# Shaping a nanobody against a Methylobacterium DUF6894 protein

The target is a DUF6894 domain-containing protein from Methylobacterium, possibly just one domain of it. Its site combines a hydrophobic patch, formed by a helix and a strand, with a loop offering acidic side chains and exposed backbone.

Target sequence: MPCFFFDIRDGHLIVDDVGSEFPNVHAARNAAIKVLPDVAREQIGAGESREVSVLMRDEAGRNLFTATLNLTCRWLVDTA

Starting nanobody: QLQLVETGGGLVKPGGSLRLSCVVSGFYFRLANLAWVRQAPGKELEWVSSISVYDGTTYYEDSVKGRFTISTDNAKNTLYLQMSSLKPEDTAVYYCARWSRRDDGIELYHWGQGTQVTVSS

This is the structural model for those sequences.
């Protein structure tokens, strides 16, 4: 089964040098998308705009897929 | 940081049951391939069971098939091994581990300190 690598950015880059085995590239892509809420949940409570992303690579190191989850926060009242 | 922590080991009589737990942190559980492995005194490390967390696909070593069940709780980042019909030959230190495939086979990358299972009269 092919192996894929997932680098996660959530303020800092976490590089995946271990990898994980999936039946095919579509299963790996779906897992990459599904992990973003998990990453975002760990950052709850900041109240600031945040961006989390995943970069999926193959065994040859080629970039195959990326997904980004962005939180944008804005006060609708004057706090100044 | 990166940790796998096994619990649930103990002393049990033949025919008894135990449930081992492994709490994972420091890597993303949903993306992982995980396994239970064991080592009896003076013996080589033995694969017991594995799971691909993404889709729940499982494997069992023949000697434990039908007696052991591997499972996950994704909300708690926890891997389980339910052991039933325990035998003295199941006595070992049990480790949970992350695995991945390399050119020359499957490799273990991260594992915990282990939990002792002793099956004795």
């Amino acid at each position: 089964m092919p192996c894929f690598f997932f680098d996660i950015r959530d303020g800092h880059l976490i590089v995946d040098d271990v990898g994980s085995e999936f039946p095919n590239v579509h299963a790996a892509r779906n897992a990459a998308i599904k992990v973003l809420p998990d990453v975002a949940r760990e950052q709850i409570g900041a109240g600031e705009s945040r961006e989390v992303s995943v970069l999926m690579r193959d065994e040859a190191g080629r970039n195959l897929f990326t997904a980004t989850l962005n939180l944008t926060c804005r006060w609708l009242v004057d706090t100044a | 940081q990166l940790q796998l922590v096994e619990t649930g080991g103990g002393l049990v009589k033949p025919g008894g049951s135990l449930r081992l737990s492994c709490v994972v942190s420091g890597f993303y559980f949903r993306l992982a391939n995980l396994a239970w492995v064991r080592q009896a005194p003076g013996k080589e490390l033995e694969w017991v069971s594995s799971i691909s967390v993404y889709d729940g696909t499982t494997y069992y070593e023949d000697s434990v098939k039908g007696r052991f069940t591997i499972s996950t709780d994704n909300a708690k980042n926890t891997l389980y091994l339910q052991m039933s019909s325990l035998k003295p030959e199941d006595t070992a230190v049990y480790y949970c581990a992350r695995w991945s495939r390399r050119d020359d086979g499957i490799e273990l990358y991260h594992w915990g300190q282990g939990t002792q299972v002793t099956v004795s009269s």

Every structure and binding outcome here is computed; none comes from an experiment. Residues are numbered sequentially along each chain, not by an antibody scheme. Each step changes the reference, meaning the best binder so far.

## Step 1: R30G, N33S, I106L

Problem: What follows from shortening two CDR1 side chains and swapping isomers in CDR3?

Solution: Predicted affinity falls. Gly30 loses arginine's salt bridge to target Asp38, and Ser33 loses asparagine's hydrogen bond to the backbone of target Glu21. Either could matter; position 106 makes no steady contact.

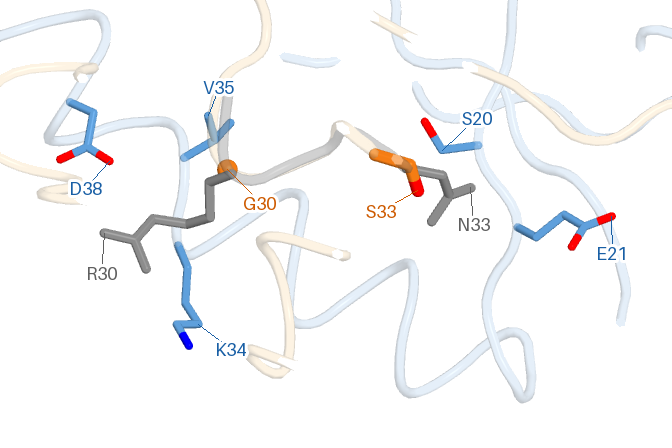
N33S and R30G near target Glu21 and Asp38, with old side chains gray, new ones orange and target residues blue. These views use one predicted model apiece and draw its polar contacts as dashes; some don't hold up in repeat predictions, and the text doesn't count them.

## Step 2: L31R, Y54S, R102L

Problem: How does one change in each CDR play out?

Solution: The variant is a far poorer predicted binder, with no reliable placement. Leu31 normally rests against target Phe6, Ala31 and Val35, and Tyr54 against target Phe22 and the helix. Polar replacements probably suit these greasy surfaces badly.

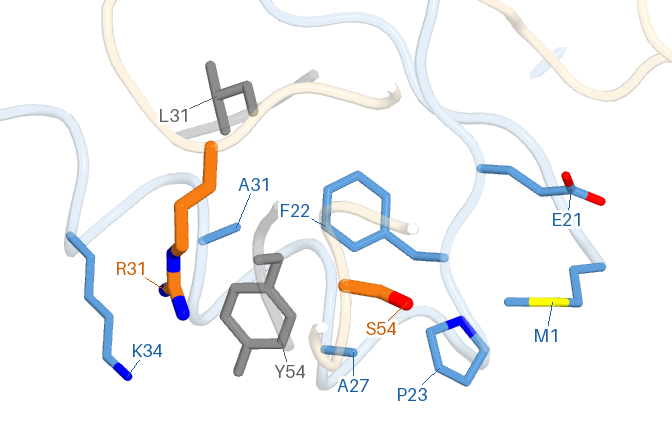
L31R and Y54S overlaid on the reference pose, near target Phe22 and Ala31.

## Step 3: L31S, R102I

Problem: What about serine at 31 with isoleucine at 102?

Solution: Predicted binding is far worse, and no convincing complex forms. Serine plausibly leaves the hydrophobic patch unfilled, although Arg102, which hydrogen-bonds to the target loop's backbone, is also gone.

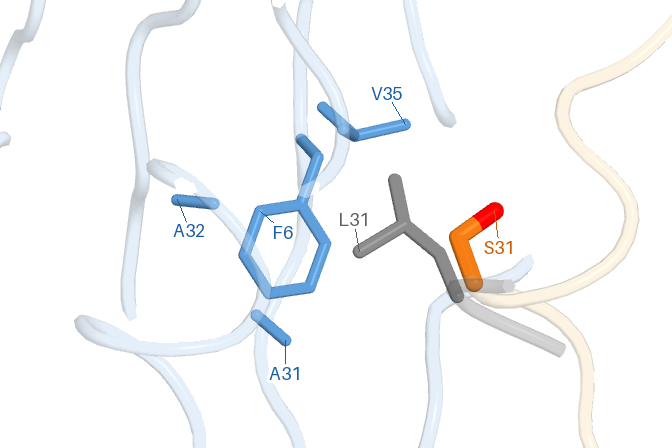
L31S overlaid on the reference pose, near target Phe6 and Val35.

## Step 4: N33G, D55I

Problem: What if CDR1 gains a glycine and CDR2 an isoleucine?

Solution: This design is predicted to bind worse. Ile55 gains contact with target Phe22 and Pro23, which apparently cannot offset losses that include Asn33's hydrogen bond.

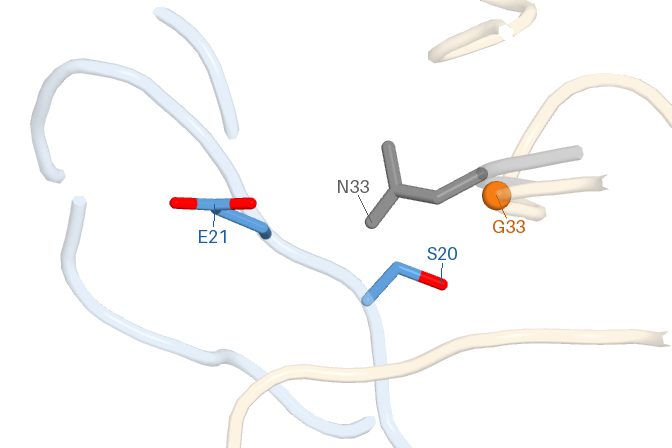
N33G beside target Ser20 and Glu21.

## Step 5: Y28P, S52L

Problem: How do proline in CDR1 and leucine in CDR2 fare?

Solution: Predicted affinity rises, and this becomes the reference. Pro28 keeps tyrosine's contacts with target Ile8 and Val35, though not Val39, while Leu52 newly reaches target Met1. The binder's Arg98 adds hydrogen bonds to target Gly19 and Ser20. A stiffer CDR1 or the added contacts could be responsible.

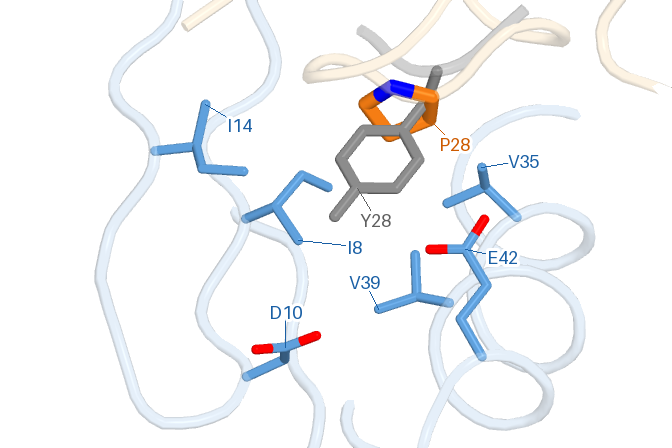
Y28P near target Ile8, Val35 and Val39.

## Step 6: L31M, R98K, S100L

Problem: What do two conservative swaps and a leucine at 100 do?

Solution: Predicted affinity falls steeply, leaving the pose uncertain. In CDR3, Arg98 forms a salt bridge with target Asp16, and both it and Ser100 hydrogen-bond to the target loop. Lysine may not reproduce that network, and leucine may crowd it. Met31's share cannot be separated.

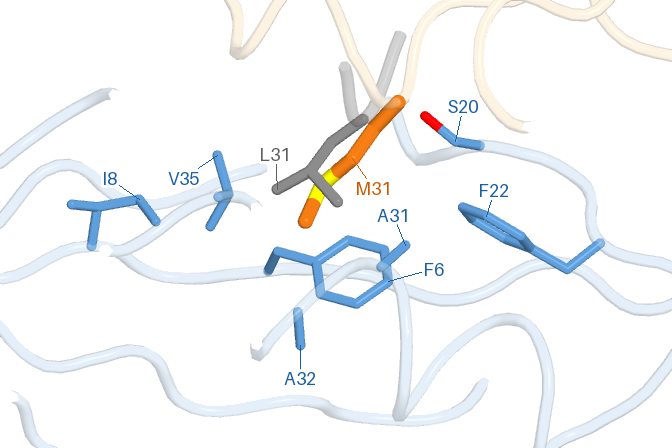
L31M among target Phe6, Ala31 and Val35.

## Step 7: N33S, L52R, W99H

Problem: Where do serine, arginine and histidine, one per CDR, lead?

Solution: Predicted binding is about level, so the reference stays. Ser33 and His99 give up contacts with target Glu21, while the binder's Arg101 gains a salt bridge to target Glu59. Losses and gains may cancel.

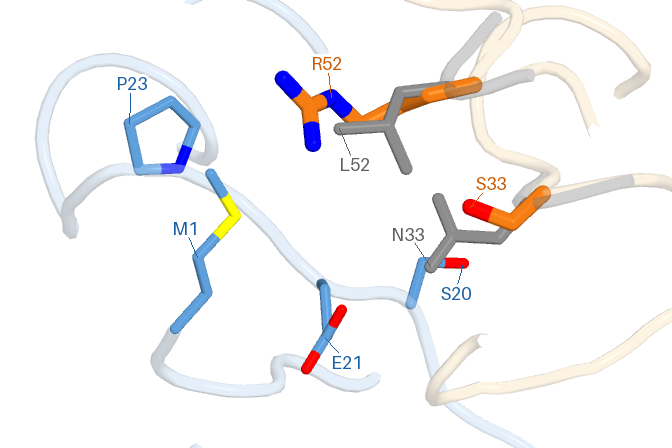
N33S and L52R near target Met1, Ser20 and Glu21.

## Step 8: P28Y, R30G, S100A

Problem: What if tyrosine returns at 28, alongside Gly30 and Ala100?

Solution: The result is a much poorer predicted binder. Tyr28 touches the same residues as proline, but Gly30 drops the salt bridge, and Ala100, lacking a hydroxyl, loses serine's hydrogen bonds to the backbone of target Val18 and Gly19.

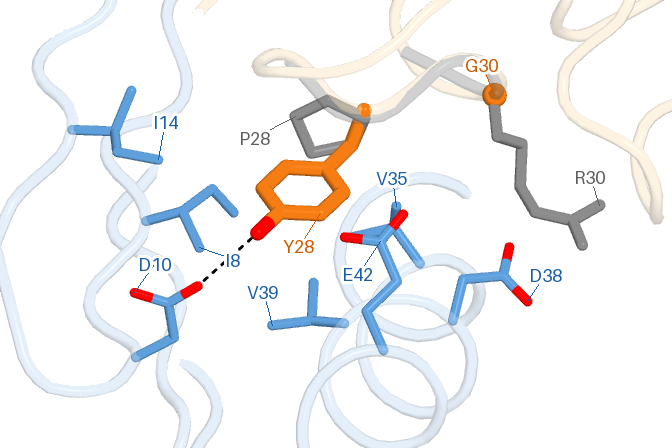
P28Y and R30G near target Ile8, Val35 and Asp38.

## Step 9: R30G, T58A

Problem: And if Gly30 comes with an alanine in CDR2?

Solution: The pair is predicted to bind better and is carried forward. The salt bridge to target Asp38 disappears, but Pro28 now reaches target Val39, perhaps because glycine lets CDR1 settle differently. Position 58 makes no lasting contact. In hindsight, the companion changes probably explain steps 1 and 8.

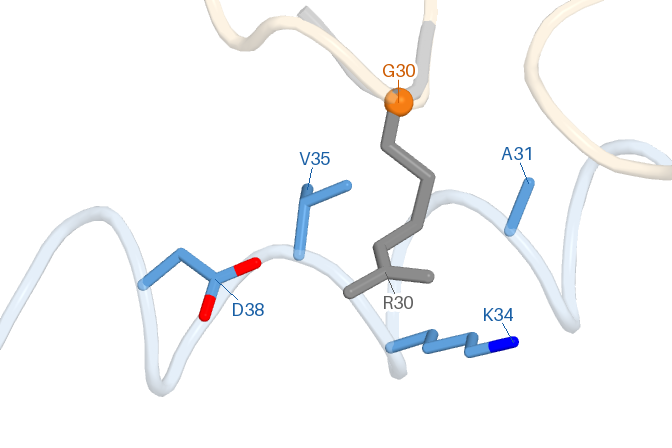
R30G near target Val35 and Asp38.

## Step 10: A32L, N33R, W99H

Problem: What comes of enlarging two CDR1 residues and shrinking a CDR3 ring?

Solution: A better predicted binder emerges and becomes the reference. Arg33 keeps the backbone hydrogen bond to target Glu21 and lies against that residue, possibly standing in for Trp99. Leu32 only grazes the target. Elsewhere, Phe27 gains contact with target Ile14, and Leu52 with target Phe22.

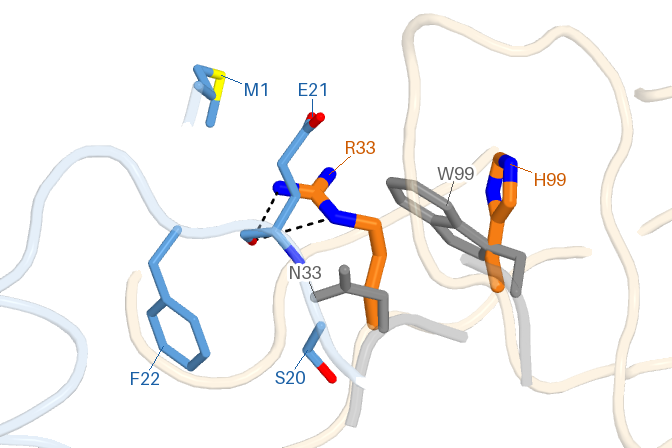
N33R and W99H near target Ser20, Glu21 and Phe22.

## Step 11: G30V, R33M

Problem: How does a more hydrophobic CDR1 perform?

Solution: It is predicted to bind worse. Met33 loses arginine's hydrogen bond to target Glu21, Val30 adds no firm contact, and Pro28 slips off target Val39.

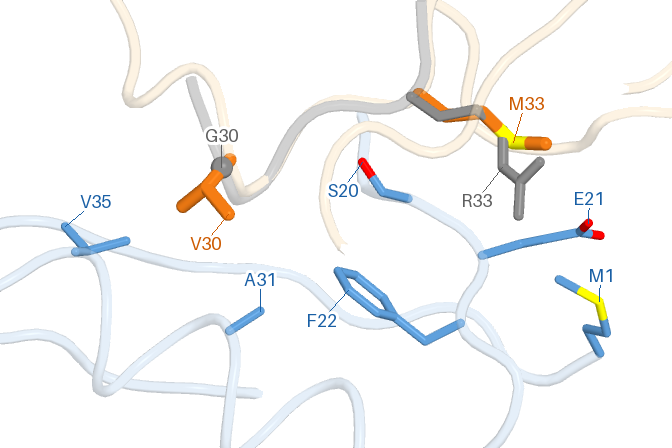
R33M and G30V near target Glu21, Ala31 and Val35.

## Step 12: G30D, L31Q, Y54L

Problem: What about a more polar CDR1, with leucine at 54?

Solution: Predicted affinity drops sharply, and there is no trustworthy pose. As in step 2, both Leu31 and Tyr54 are replaced, which likely weakens the hold on the target helix.

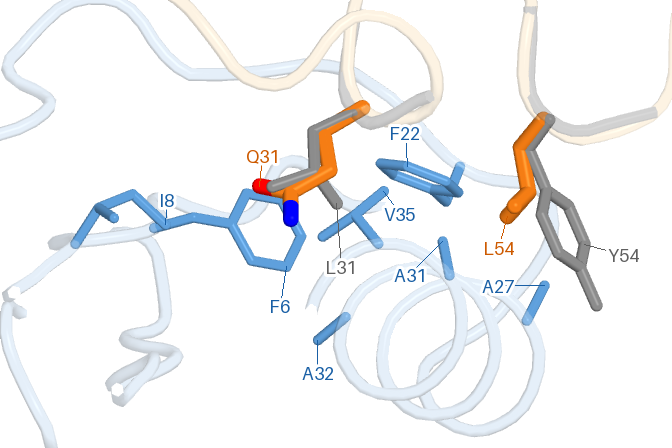
L31Q and Y54L overlaid on the reference pose, near target Phe6, Phe22 and Ala31.

## Step 13: R98F, S100Y

Problem: What happens with two aromatic rings added to CDR3?

Solution: This is a far poorer predicted binder whose placement is unresolved. Phenylalanine cannot pair with target Asp16, and tyrosine may be too bulky where serine nestles against the loop.

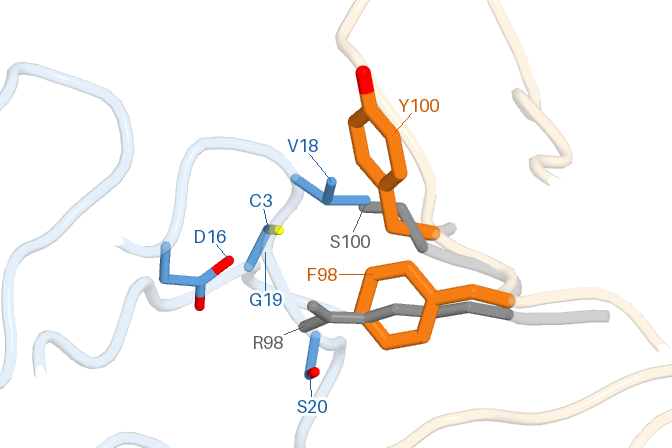
S100Y and R98F near target Asp16, Val18 and Gly19.

## Step 14: D55K, S100D

Problem: Suppose position 55 turns positive and position 100 negative?

Solution: Predicted binding is much worse, again without a dependable pose. Asp55 is peripheral, so suspicion falls on Asp100, which would bring negative charge to an already acidic target loop.

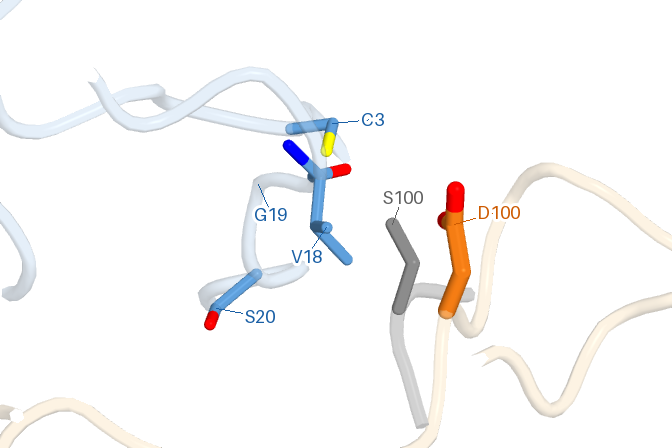
S100D overlaid on the reference pose, near target Val18, Gly19 and Ser20.

## Step 15: L31Y, D103K

Problem: How does tyrosine at 31 do, paired with lysine in CDR3?

Solution: Predicted affinity falls a long way. Tyr31 touches more than leucine does, adding target Ile8, Ala32 and Val54, but Arg33 loses target Glu21. The ring may push CDR1 out of position. Lys103 makes no steady contact, though its charge could matter.

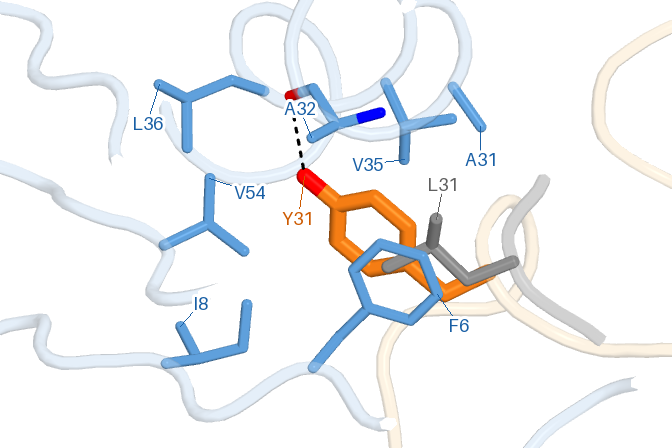
L31Y among target Phe6, Ile8, Ala32 and Val54.

## Step 16: L31W, L52G, D103A

Problem: What about tryptophan at 31, with two side chains trimmed?

Solution: The variant is predicted to bind far worse. Trp31 also spreads across the patch, while Phe27 and Pro28 each lose a contact and Gly52 leaves target Phe22. More contacts at one position need not mean a better overall fit.

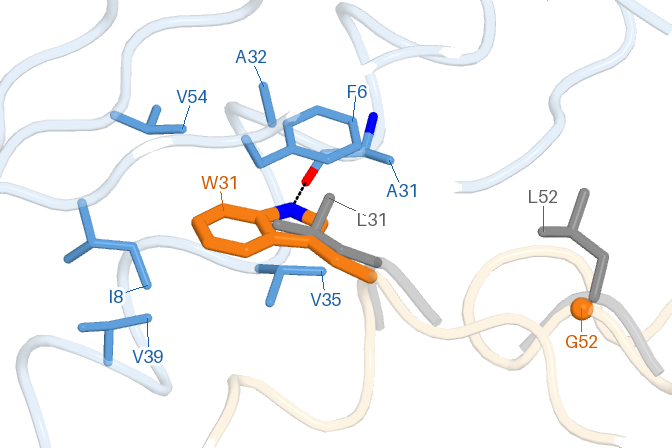
L31W and L52G, with target Phe6, Ile8 and Val35.

## Step 17: F27N, H110R

Problem: What follows from asparagine in CDR1 and arginine late in CDR3?

Solution: Predicted affinity is far lower. Asn27 loses phenylalanine's packing against target Ile14 and Asp16. That seems the likelier cause, since His110 only brushes target Val18.

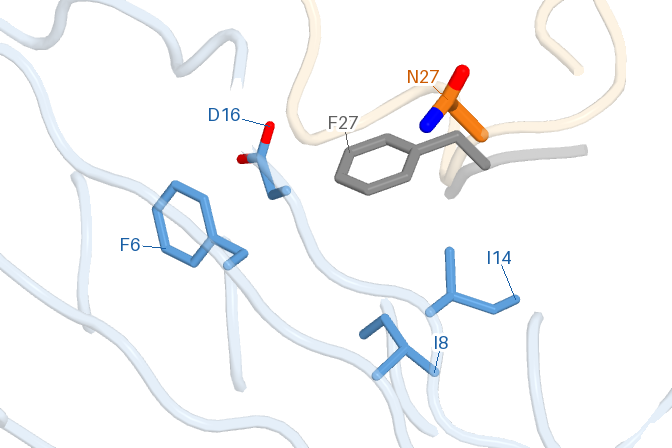
F27N near target Ile14 and Asp16.

## Step 18: R101L, D103S

Problem: What if CDR3 sheds two opposite charges?

Solution: Predicted affinity is essentially unchanged, and the reference stands. Leu101 loses the salt bridge to target Glu59 but still lies against target Glu21, adding a hydrogen bond from its own backbone. That bridge appears dispensable.

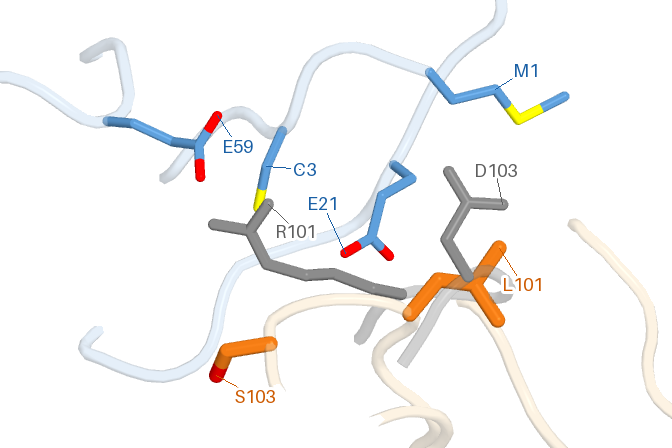
R101L and D103S near target Glu21 and Glu59.

## The resulting design

The best design comes from step 10 and is a far better predicted binder than the start, with a confidently modelled interface. It carries Y28P, R30G, A32L, N33R, S52L, T58A and W99H.

Final sequence: QLQLVETGGGLVKPGGSLRLSCVVSGFPFGLLRLAWVRQAPGKELEWVSSILVYDGTAYYEDSVKGRFTISTDNAKNTLYLQMSSLKPEDTAVYYCARHSRRDDGIELYHWGQGTQVTVSS

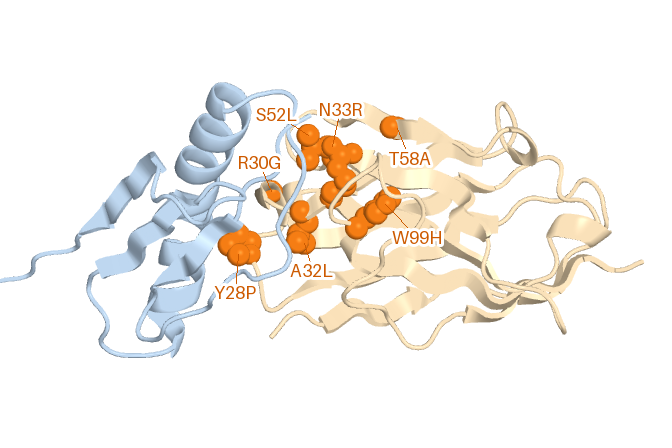
The final complex, with the target pale blue, the binder pale orange and side chains differing from the start as orange spheres.

## What this target wants

On the hydrophobic side of the site, the predictions favor the binder's Leu31, flanked by Phe27 and Pro28, with Leu52 and Tyr54 covering target Phe22. Along the target's acidic loop, they favor Arg98, a small hydroxyl side chain at 100 and a hydrogen-bond donor such as arginine at 33. Salt bridges to target Asp38 and Glu59 look optional, and glycine suits binder position 30.

The predictions argue against polar or aromatic replacements for Leu31, bulk or negative charge at 100, and removing Phe27 or Arg98. Because the changes come in groups, each of these preferences remains an inference.